Q: What surface of the target does the binder cover?

A: It covers strands and loops of a DUF4176 domain-containing protein from Fibrobacter, where aromatic side chains lie among many acidic ones. All structures and binding outcomes here are computed, not measured.

Q: The binder is a nanobody, with each chain numbered sequentially.

The target sequence is: MINGNYVEFLDNLNYGEEMYLKYKGKIYFVEGWHETKDPSKYFMCCFLVKGETEGQDKEYLWKTYKASLSECAQEFLEQPIFEGKKLPEIEREVEWVDDELG

The starting nanobody is: EVQLVESGGGLVQAGGSLRLFCAASGFTIRYYQTAWLRQAPGKRREWVATIFVTGTIQYADSVKDRFTISRDNAKNTVSLQMNSLKPEDTAIYFCARPKYFLDPEGDIVARYWGQGTQVTVSS

What happens with arginine 30 to threonine in CDR1 and valine 53 to tryptophan in CDR2?

A: Arg30 forms a salt bridge with target Glu52 and hydrogen bonds with Gly51 and Thr53; Val53 rests against target Phe29 and Thr53. Predicted binding is much weaker, so the start remains the working design. No reliable pose emerges, but lost charge pairing or crowding by tryptophan could be responsible.

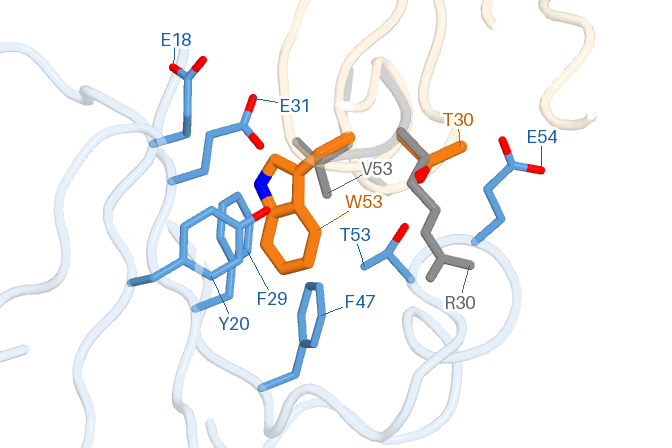
Arginine 30 to threonine and valine 53 to tryptophan on the earlier pose, old side chains gray, new orange, and target residues, including Phe29 and Thr53, blue. These views use one predicted model apiece and draw its polar contacts as dashes; the description keeps to bonds found in a majority of the models.

Q: What about tyrosine 32 to histidine with threonine 54 to aspartate?

A: Tyr32 lies against target Glu18, and Thr54 against target Phe47. Predicted affinity rises, and this becomes the working design. His32 only grazes the target, while Asp54 keeps Phe47, reaches target Lys58 and hydrogen bonds to Tyr60. A carboxylate near lysine plausibly helps, though neither replacement is tested alone.

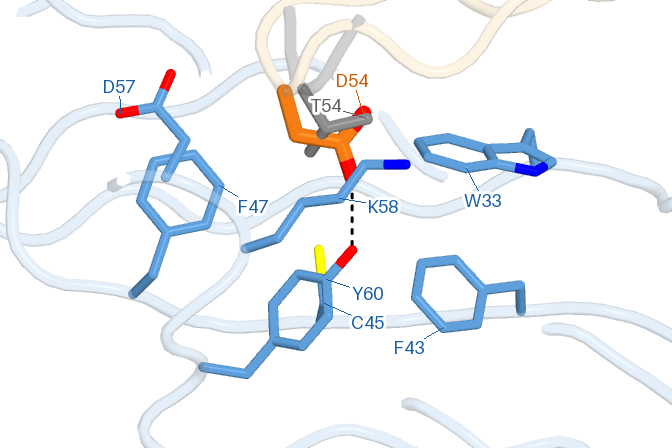
Threonine 54 to aspartate, near target Phe47, Lys58 and Tyr60.

Q: And arginine 30 to isoleucine, phenylalanine 52 to proline and threonine 56 to tyrosine?

A: Arg30 now pairs with target Asp57, Phe52 covers target Glu31 and Trp33, and Thr56 also meets Trp33. The design is predicted to bind far more weakly and is dropped. The nanobody shifts: Pro52 meets target Glu35, Ile30 and Tyr56 touch little, and CDR1 loses packing. Removing both a charged anchor and a ring probably unseats it.

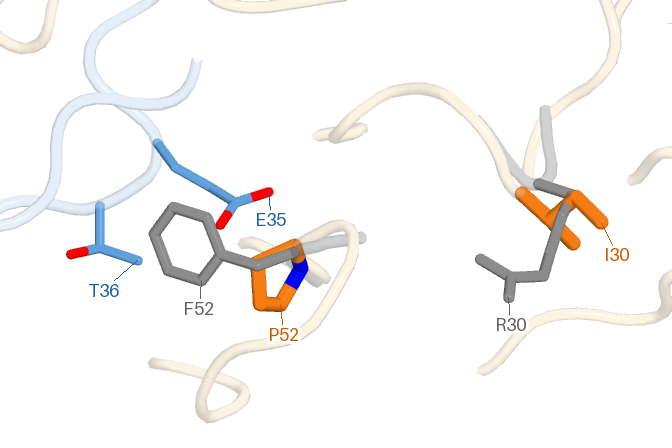
Arginine 30 to isoleucine and phenylalanine 52 to proline, with the old binder laid onto the new pose, near target Glu35 and Thr36.

Q: How do phenylalanine 52 to tryptophan, valine 53 to arginine and aspartate 54 to tryptophan fare?

A: The old residues cover the target's aromatic patch of Trp33, Phe29, Phe47 and Tyr60. Predicted affinity falls sharply, and none is kept. The placement is uncertain; three larger neighbors may simply not fit.

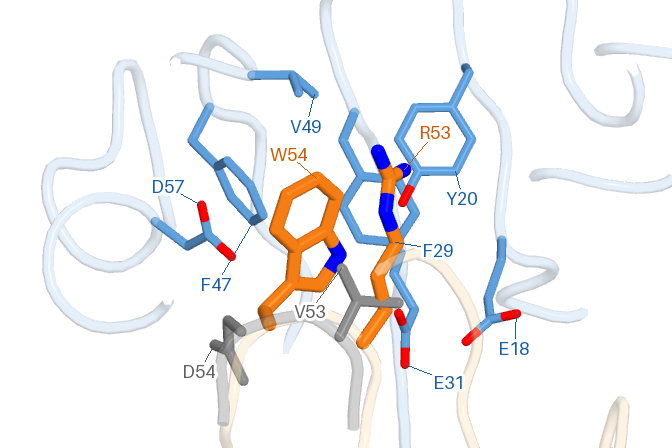
Aspartate 54 to tryptophan and valine 53 to arginine on the earlier pose, near target Phe29 and Phe47.

Q: What of tyrosine 31 to valine, aspartate 54 to tyrosine and, in CDR3, tyrosine 100 to lysine?

A: Tyr31 contacts target Tyr20 and Leu101, Asp54 bonds to target Tyr60, and Tyr100 lies on target Tyr15 and Glu17. The set is predicted to be very damaging and is discarded. With no dependable structure, lost packing in CDR1 and CDR3 is only a possible explanation.

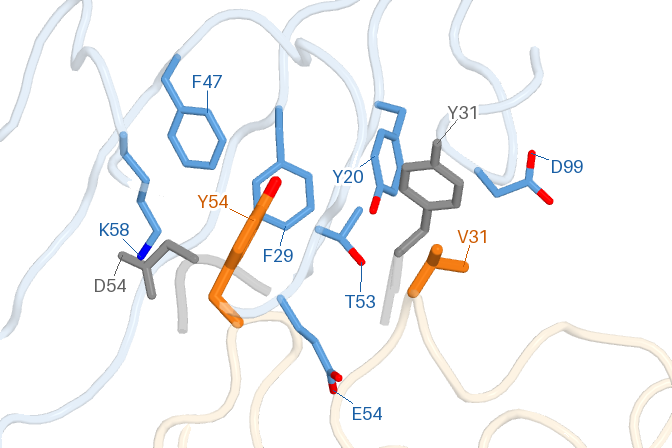
Aspartate 54 to tyrosine and tyrosine 31 to valine, near target Tyr20, Phe47 and Lys58.

Q: And phenylalanine 27 to threonine, phenylalanine 52 to tyrosine and aspartate 54 to phenylalanine?

A: Phe27 brushes target Gly102, Phe52 covers target Glu31 and Trp33, and Asp54 bonds to target Tyr60. Predicted binding is far weaker, so the working design stands. Tyr52 and Phe54 still pack, but the Tyr60 bond disappears, and Thr27 has no lasting contact. Losing the carboxylate may matter, as may losing internal support for CDR1 from Phe27.

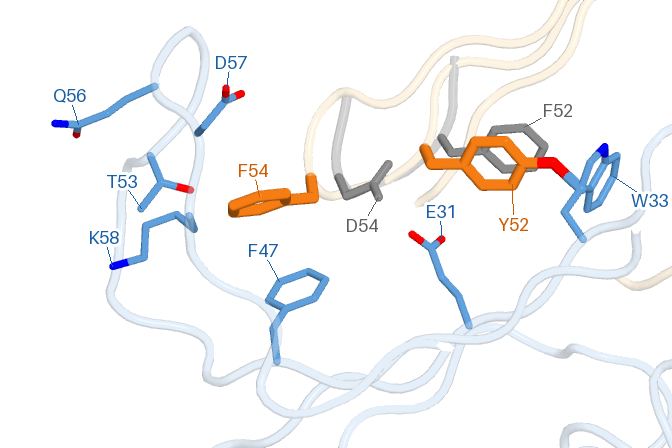
Aspartate 54 to phenylalanine and phenylalanine 52 to tyrosine, near target Glu31, Trp33 and Phe47.

Q: What follows from tyrosine 31 to arginine with glutamine 58 to histidine?

A: Tyr31 contacts target Tyr20 and Leu101; Gln58 bonds to the target's His34 backbone and touches Thr36. The pair is predicted to stabilize the complex and is carried forward. Arg31 preserves the tyrosine's contacts, while His58 trades the hydrogen bond for packing against target Trp33. Added positive charge may suit this acidic surface, but the contributions cannot be separated.

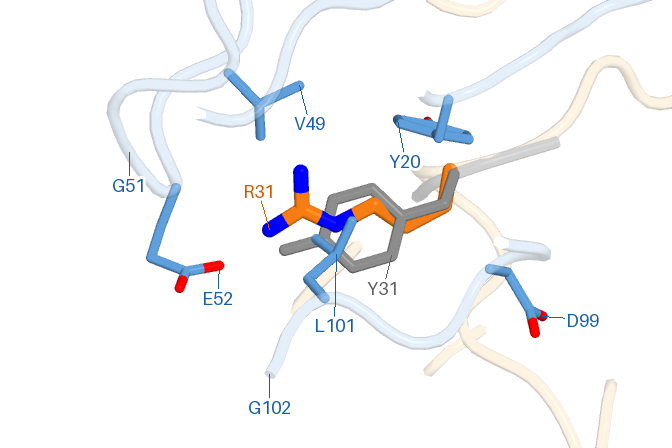
Tyrosine 31 to arginine, near target Tyr20, Asp99 and Leu101.

Q: What about histidine 58 to glutamine with arginine 97 to asparagine?

A: His58 sits against target Trp33 and Thr36, and Arg97 just reaches target Asp99. Predicted affinity falls, and both are left behind. Gln58 regains its His34 bond and Asn97 skims target Glu18, but the binder's Gln33 loses a hydrogen bond and its Phe101 loses packing. Arg97 might supply useful charge or shape CDR3.

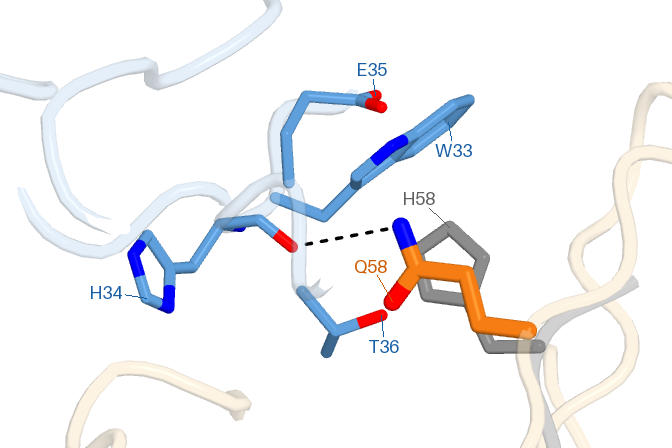
Histidine 58 to glutamine, near target Trp33, His34 and Thr36.

Q: And phenylalanine 52 to glycine, aspartate 54 to proline and arginine 111 to lysine?

A: Phe52 and Asp54 both touch target Trp33, while Arg111 forms a salt bridge with target Glu17. This design is predicted to destabilize the complex greatly and is set aside. Its contacts are unresolved, though glycine removes a ring and proline could distort CDR2.

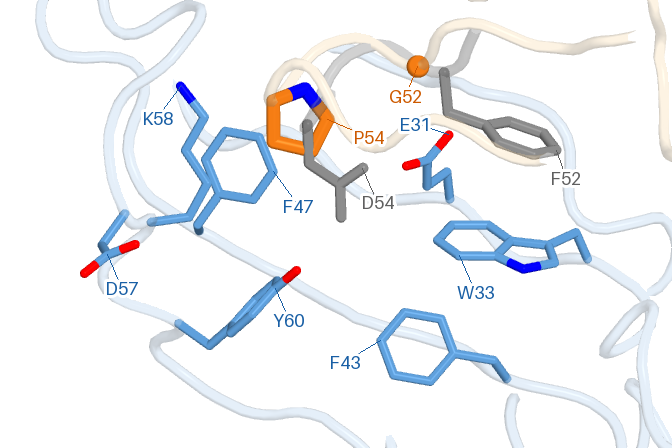
Aspartate 54 to proline and phenylalanine 52 to glycine, near target Trp33, Phe47 and Tyr60.

Q: How about arginine 30 to histidine, arginine 31 to methionine and valine 53 to glutamine?

A: Arg30 pairs with target Asp57, Arg31 lies along target Tyr20 and Leu101, and Val53 meets target Phe29. Much weaker binding is predicted, so nothing changes. There is no trustworthy pose, but giving up two positive charges beside acidic loops seems a likely cost.

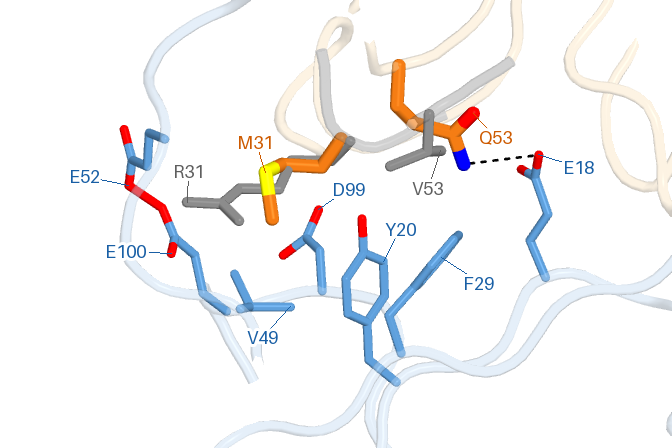
Arginine 31 to methionine and valine 53 to glutamine, near target Tyr20 and Phe29.

Q: What of glutamine 33 to methionine, histidine 58 to glutamine and glycine 106 to glutamine?

A: Gln33 hydrogen bonds to target Glu18 through backbone and side chain, His58 touches target Trp33 and Thr36, and Gly106 has no regular partner. The design is predicted to bind far more tightly and becomes the working design.

Met33 retains the backbone bond and packing with Glu18, Gln58 bonds to target His34 and Thr36, and Gln106 stays off the interface. The binder's His32 gains a bond to Glu18, and its Phe101 pairs backbone to backbone with His34. The loops may settle better together, but no single replacement can take the credit.

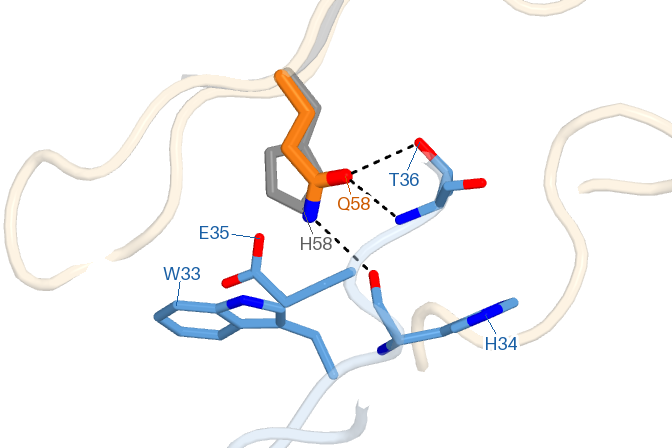
Histidine 58 to glutamine, beside target Trp33 through Thr36.

Q: And tyrosine 100 to phenylalanine with phenylalanine 101 to isoleucine?

A: Tyr100 contacts target Tyr15 and Glu17; Phe101 contacts target Trp33, His34 and Thr36. Predicted affinity falls steeply, and the pair is dropped. Phe100 packs as before, but Ile101 hardly reaches the target, and Gln58 loses its bonds to Thr36. That suggests, without isolating it, a role for the ring at 101.

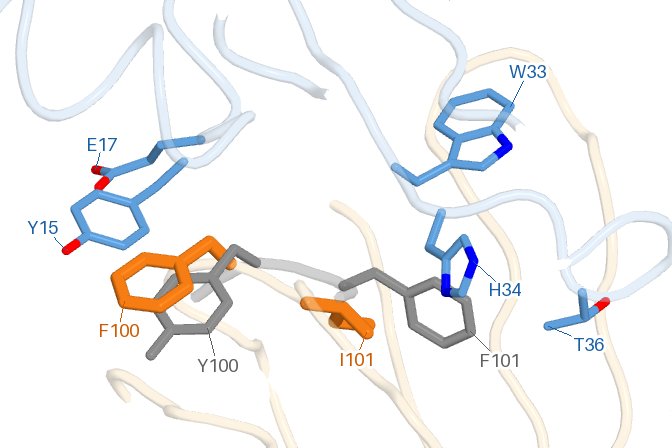
Tyrosine 100 to phenylalanine and phenylalanine 101 to isoleucine, near target Tyr15, Trp33 and His34.

Q: What about aspartate 54 to serine with tyrosine 100 to phenylalanine?

A: Asp54 touches target Trp33, Lys58 and Tyr60, close to the similarly charged Glu31; Tyr100 touches target Tyr15 and Glu17. The combination is predicted to be highly damaging and is not kept. Ser54 bonds to Glu31 instead of Tyr60, and Phe100 retains only Tyr15. Any relief of repulsion is apparently outweighed, perhaps by losing the aspartate's contacts or the tyrosine's hydroxyl.

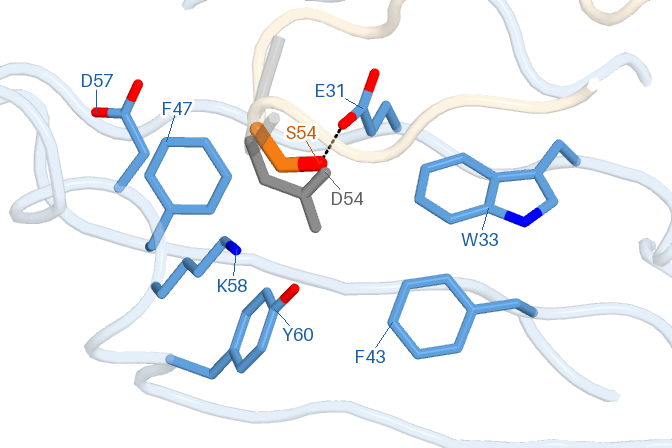
Aspartate 54 to serine, near target Glu31, Phe47 and Tyr60.

Q: How do phenylalanine 52 to isoleucine, lysine 99 to aspartate and leucine 102 to valine fare?

A: Phe52 meets target Trp33, Lys99 target Glu17, and Leu102 target Tyr15, His34 and Leu69. Predicted binding is much weaker, leaving the working design in place. No clear arrangement results; aspartate could repel Glu17, and the smaller hydrophobic residues could leave gaps.

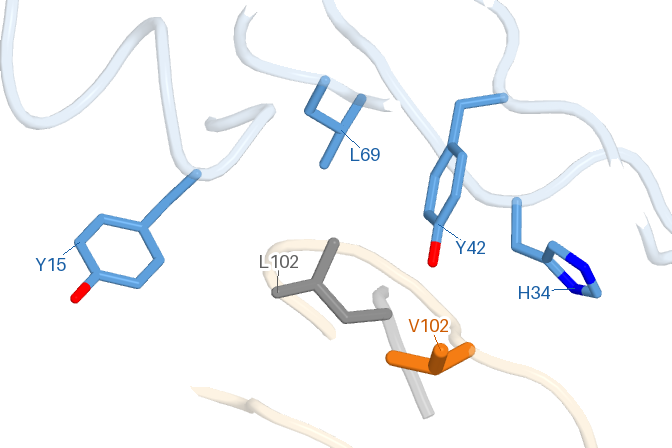
Leucine 102 to valine, near target Tyr15, His34 and Leu69.

Q: And methionine 33 to aspartate with threonine 56 to methionine?

A: Met33 lies against target Glu18, and Thr56 against target Trp33. These are predicted to destabilize the complex severely and are discarded. The geometry is uncertain, but an acid beside Glu18 is a plausible cause.

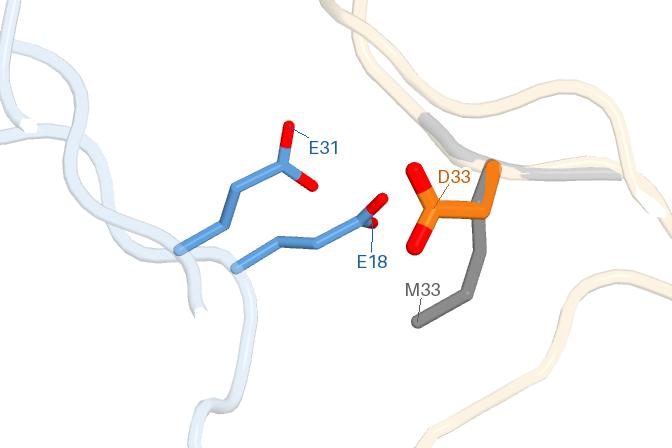
Methionine 33 to aspartate on the earlier pose, near target Glu18 and Glu31.

Q: What about valine 53 to asparagine with aspartate 54 to tryptophan?

A: Val53 touches target Phe29, while Asp54 sits among target Trp33, Lys58 and Tyr60. A large fall in affinity is predicted, and neither is retained. No convincing pose shows why, though asparagine may suit Phe29 poorly and tryptophan lacks the carboxylate.

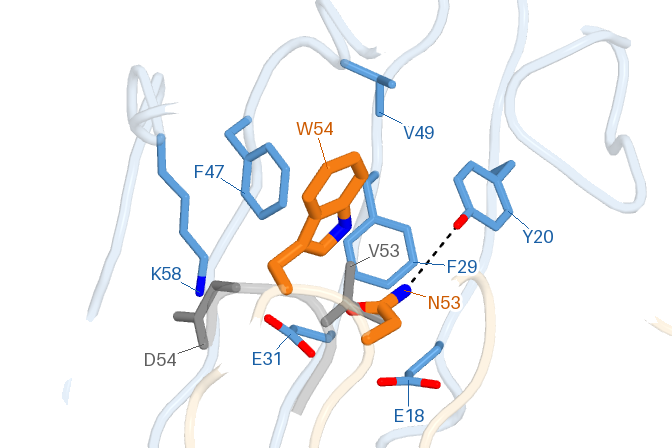
Aspartate 54 to tryptophan and valine 53 to asparagine, near target Phe29, Phe47 and Lys58.

Q: What happens with histidine 32 to tyrosine and aspartate 54 to threonine?

A: His32 bonds to target Glu18, and Asp54 to target Tyr60. This return to the starting residues is predicted to bind more weakly and is not adopted. Tyr32 bonds to target Asp98 and Asp99, and the Thr54 backbone to target Lys58. The lost bonds to Glu18 and Tyr60 may be worth more, though the contacts alone do not settle it.

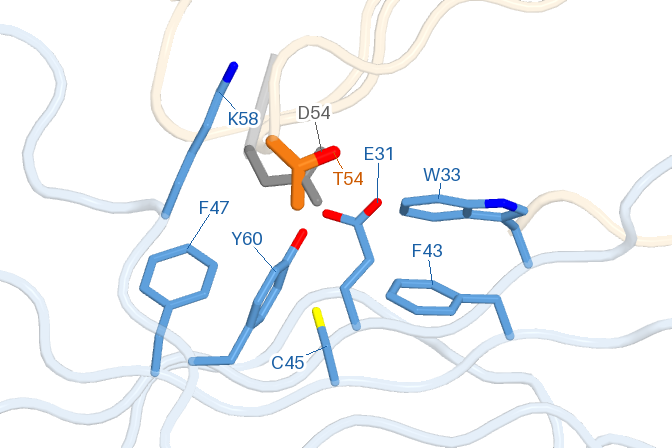
Aspartate 54 to threonine, near target Trp33, Lys58 and Tyr60.

Q: And glycine 26 to phenylalanine with phenylalanine 27 to leucine?

A: Neither old residue consistently touches the target. The pair is predicted to be tolerated, with binding about unchanged, so the working design stays. The new side chains also lack lasting contacts, which probably explains this, even though binder Arg97 gains a salt bridge with target Glu18.

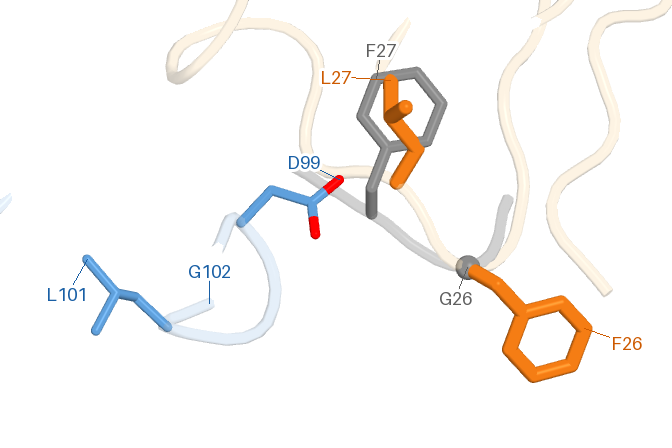
Phenylalanine 27 to leucine and glycine 26 to phenylalanine, with target Asp99, Leu101 and Gly102.

Q: What of aspartate 54 to tryptophan with tyrosine 100 to tryptophan?

A: Asp54 bonds to target Tyr60, and Tyr100 rests on target Tyr15 and Glu17. Predicted binding is far weaker, and the design is dropped. It finds no settled placement; the larger rings may fit poorly or sacrifice polar contacts.

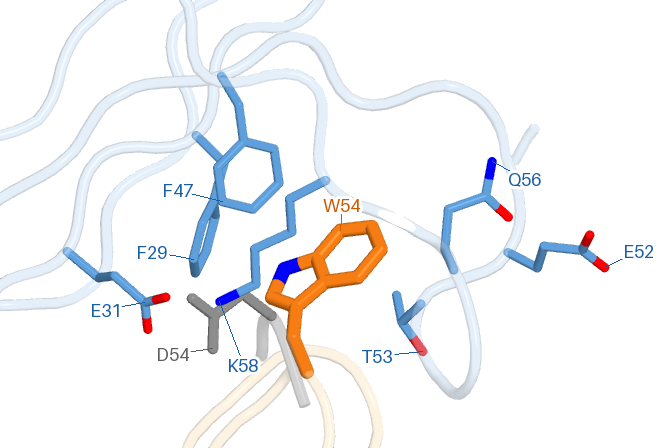
Aspartate 54 to tryptophan, near target Phe29, Phe47 and Lys58.

Q: Which design is best overall?

A: It is the working design carrying tyrosine 31 to arginine, tyrosine 32 to histidine, glutamine 33 to methionine, threonine 54 to aspartate and glycine 106 to glutamine. Its interface is confidently modelled, and its predicted binding is far stronger than the start's.

Its sequence is: EVQLVESGGGLVQAGGSLRLFCAASGFTIRRHMTAWLRQAPGKRREWVATIFVDGTIQYADSVKDRFTISRDNAKNTVSLQMNSLKPEDTAIYFCARPKYFLDPEQDIVARYWGQGTQVTVSS

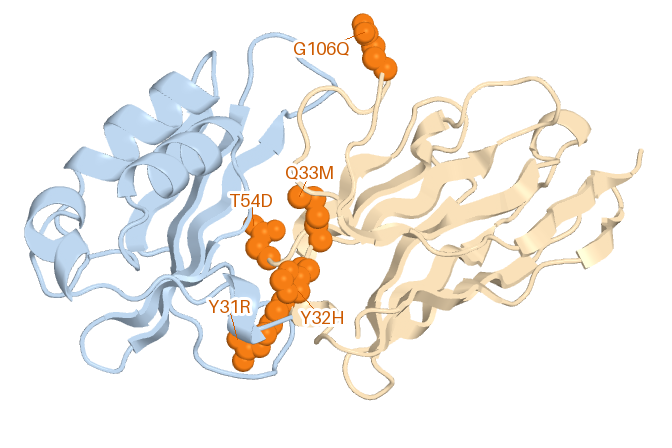
The whole final complex, target pale blue and binder pale orange, with side chains that differ from the start as orange spheres.

Q: What does this target want from a binder?

A: Replacements always come in groups here, so preferences at single positions are inferences. The predictions favor positive charge facing the acidic loops: binder Arg30, Arg71 and Arg111 pair with target Asp57, Glu54 and Glu17, respectively. In CDR1 they also favor Arg31 along target Tyr20, with hydrogen-bonding His32 and uncharged Met33 at target Glu18.

Around target Trp33, they favor rings at binder positions 52 and 101, with compact Val53 against target Phe29 and Asp54 reaching target Lys58 and Tyr60. Binder Gln58 and the CDR3 backbone hydrogen bond to target His34, while Tyr100 and Leu102 cover target Tyr15.

The predictions disfavor designs that strip CDR1 of arginines, put acids at 33 or 99, remove the rings at 52 or 101, or place bulky side chains at 53 or 54.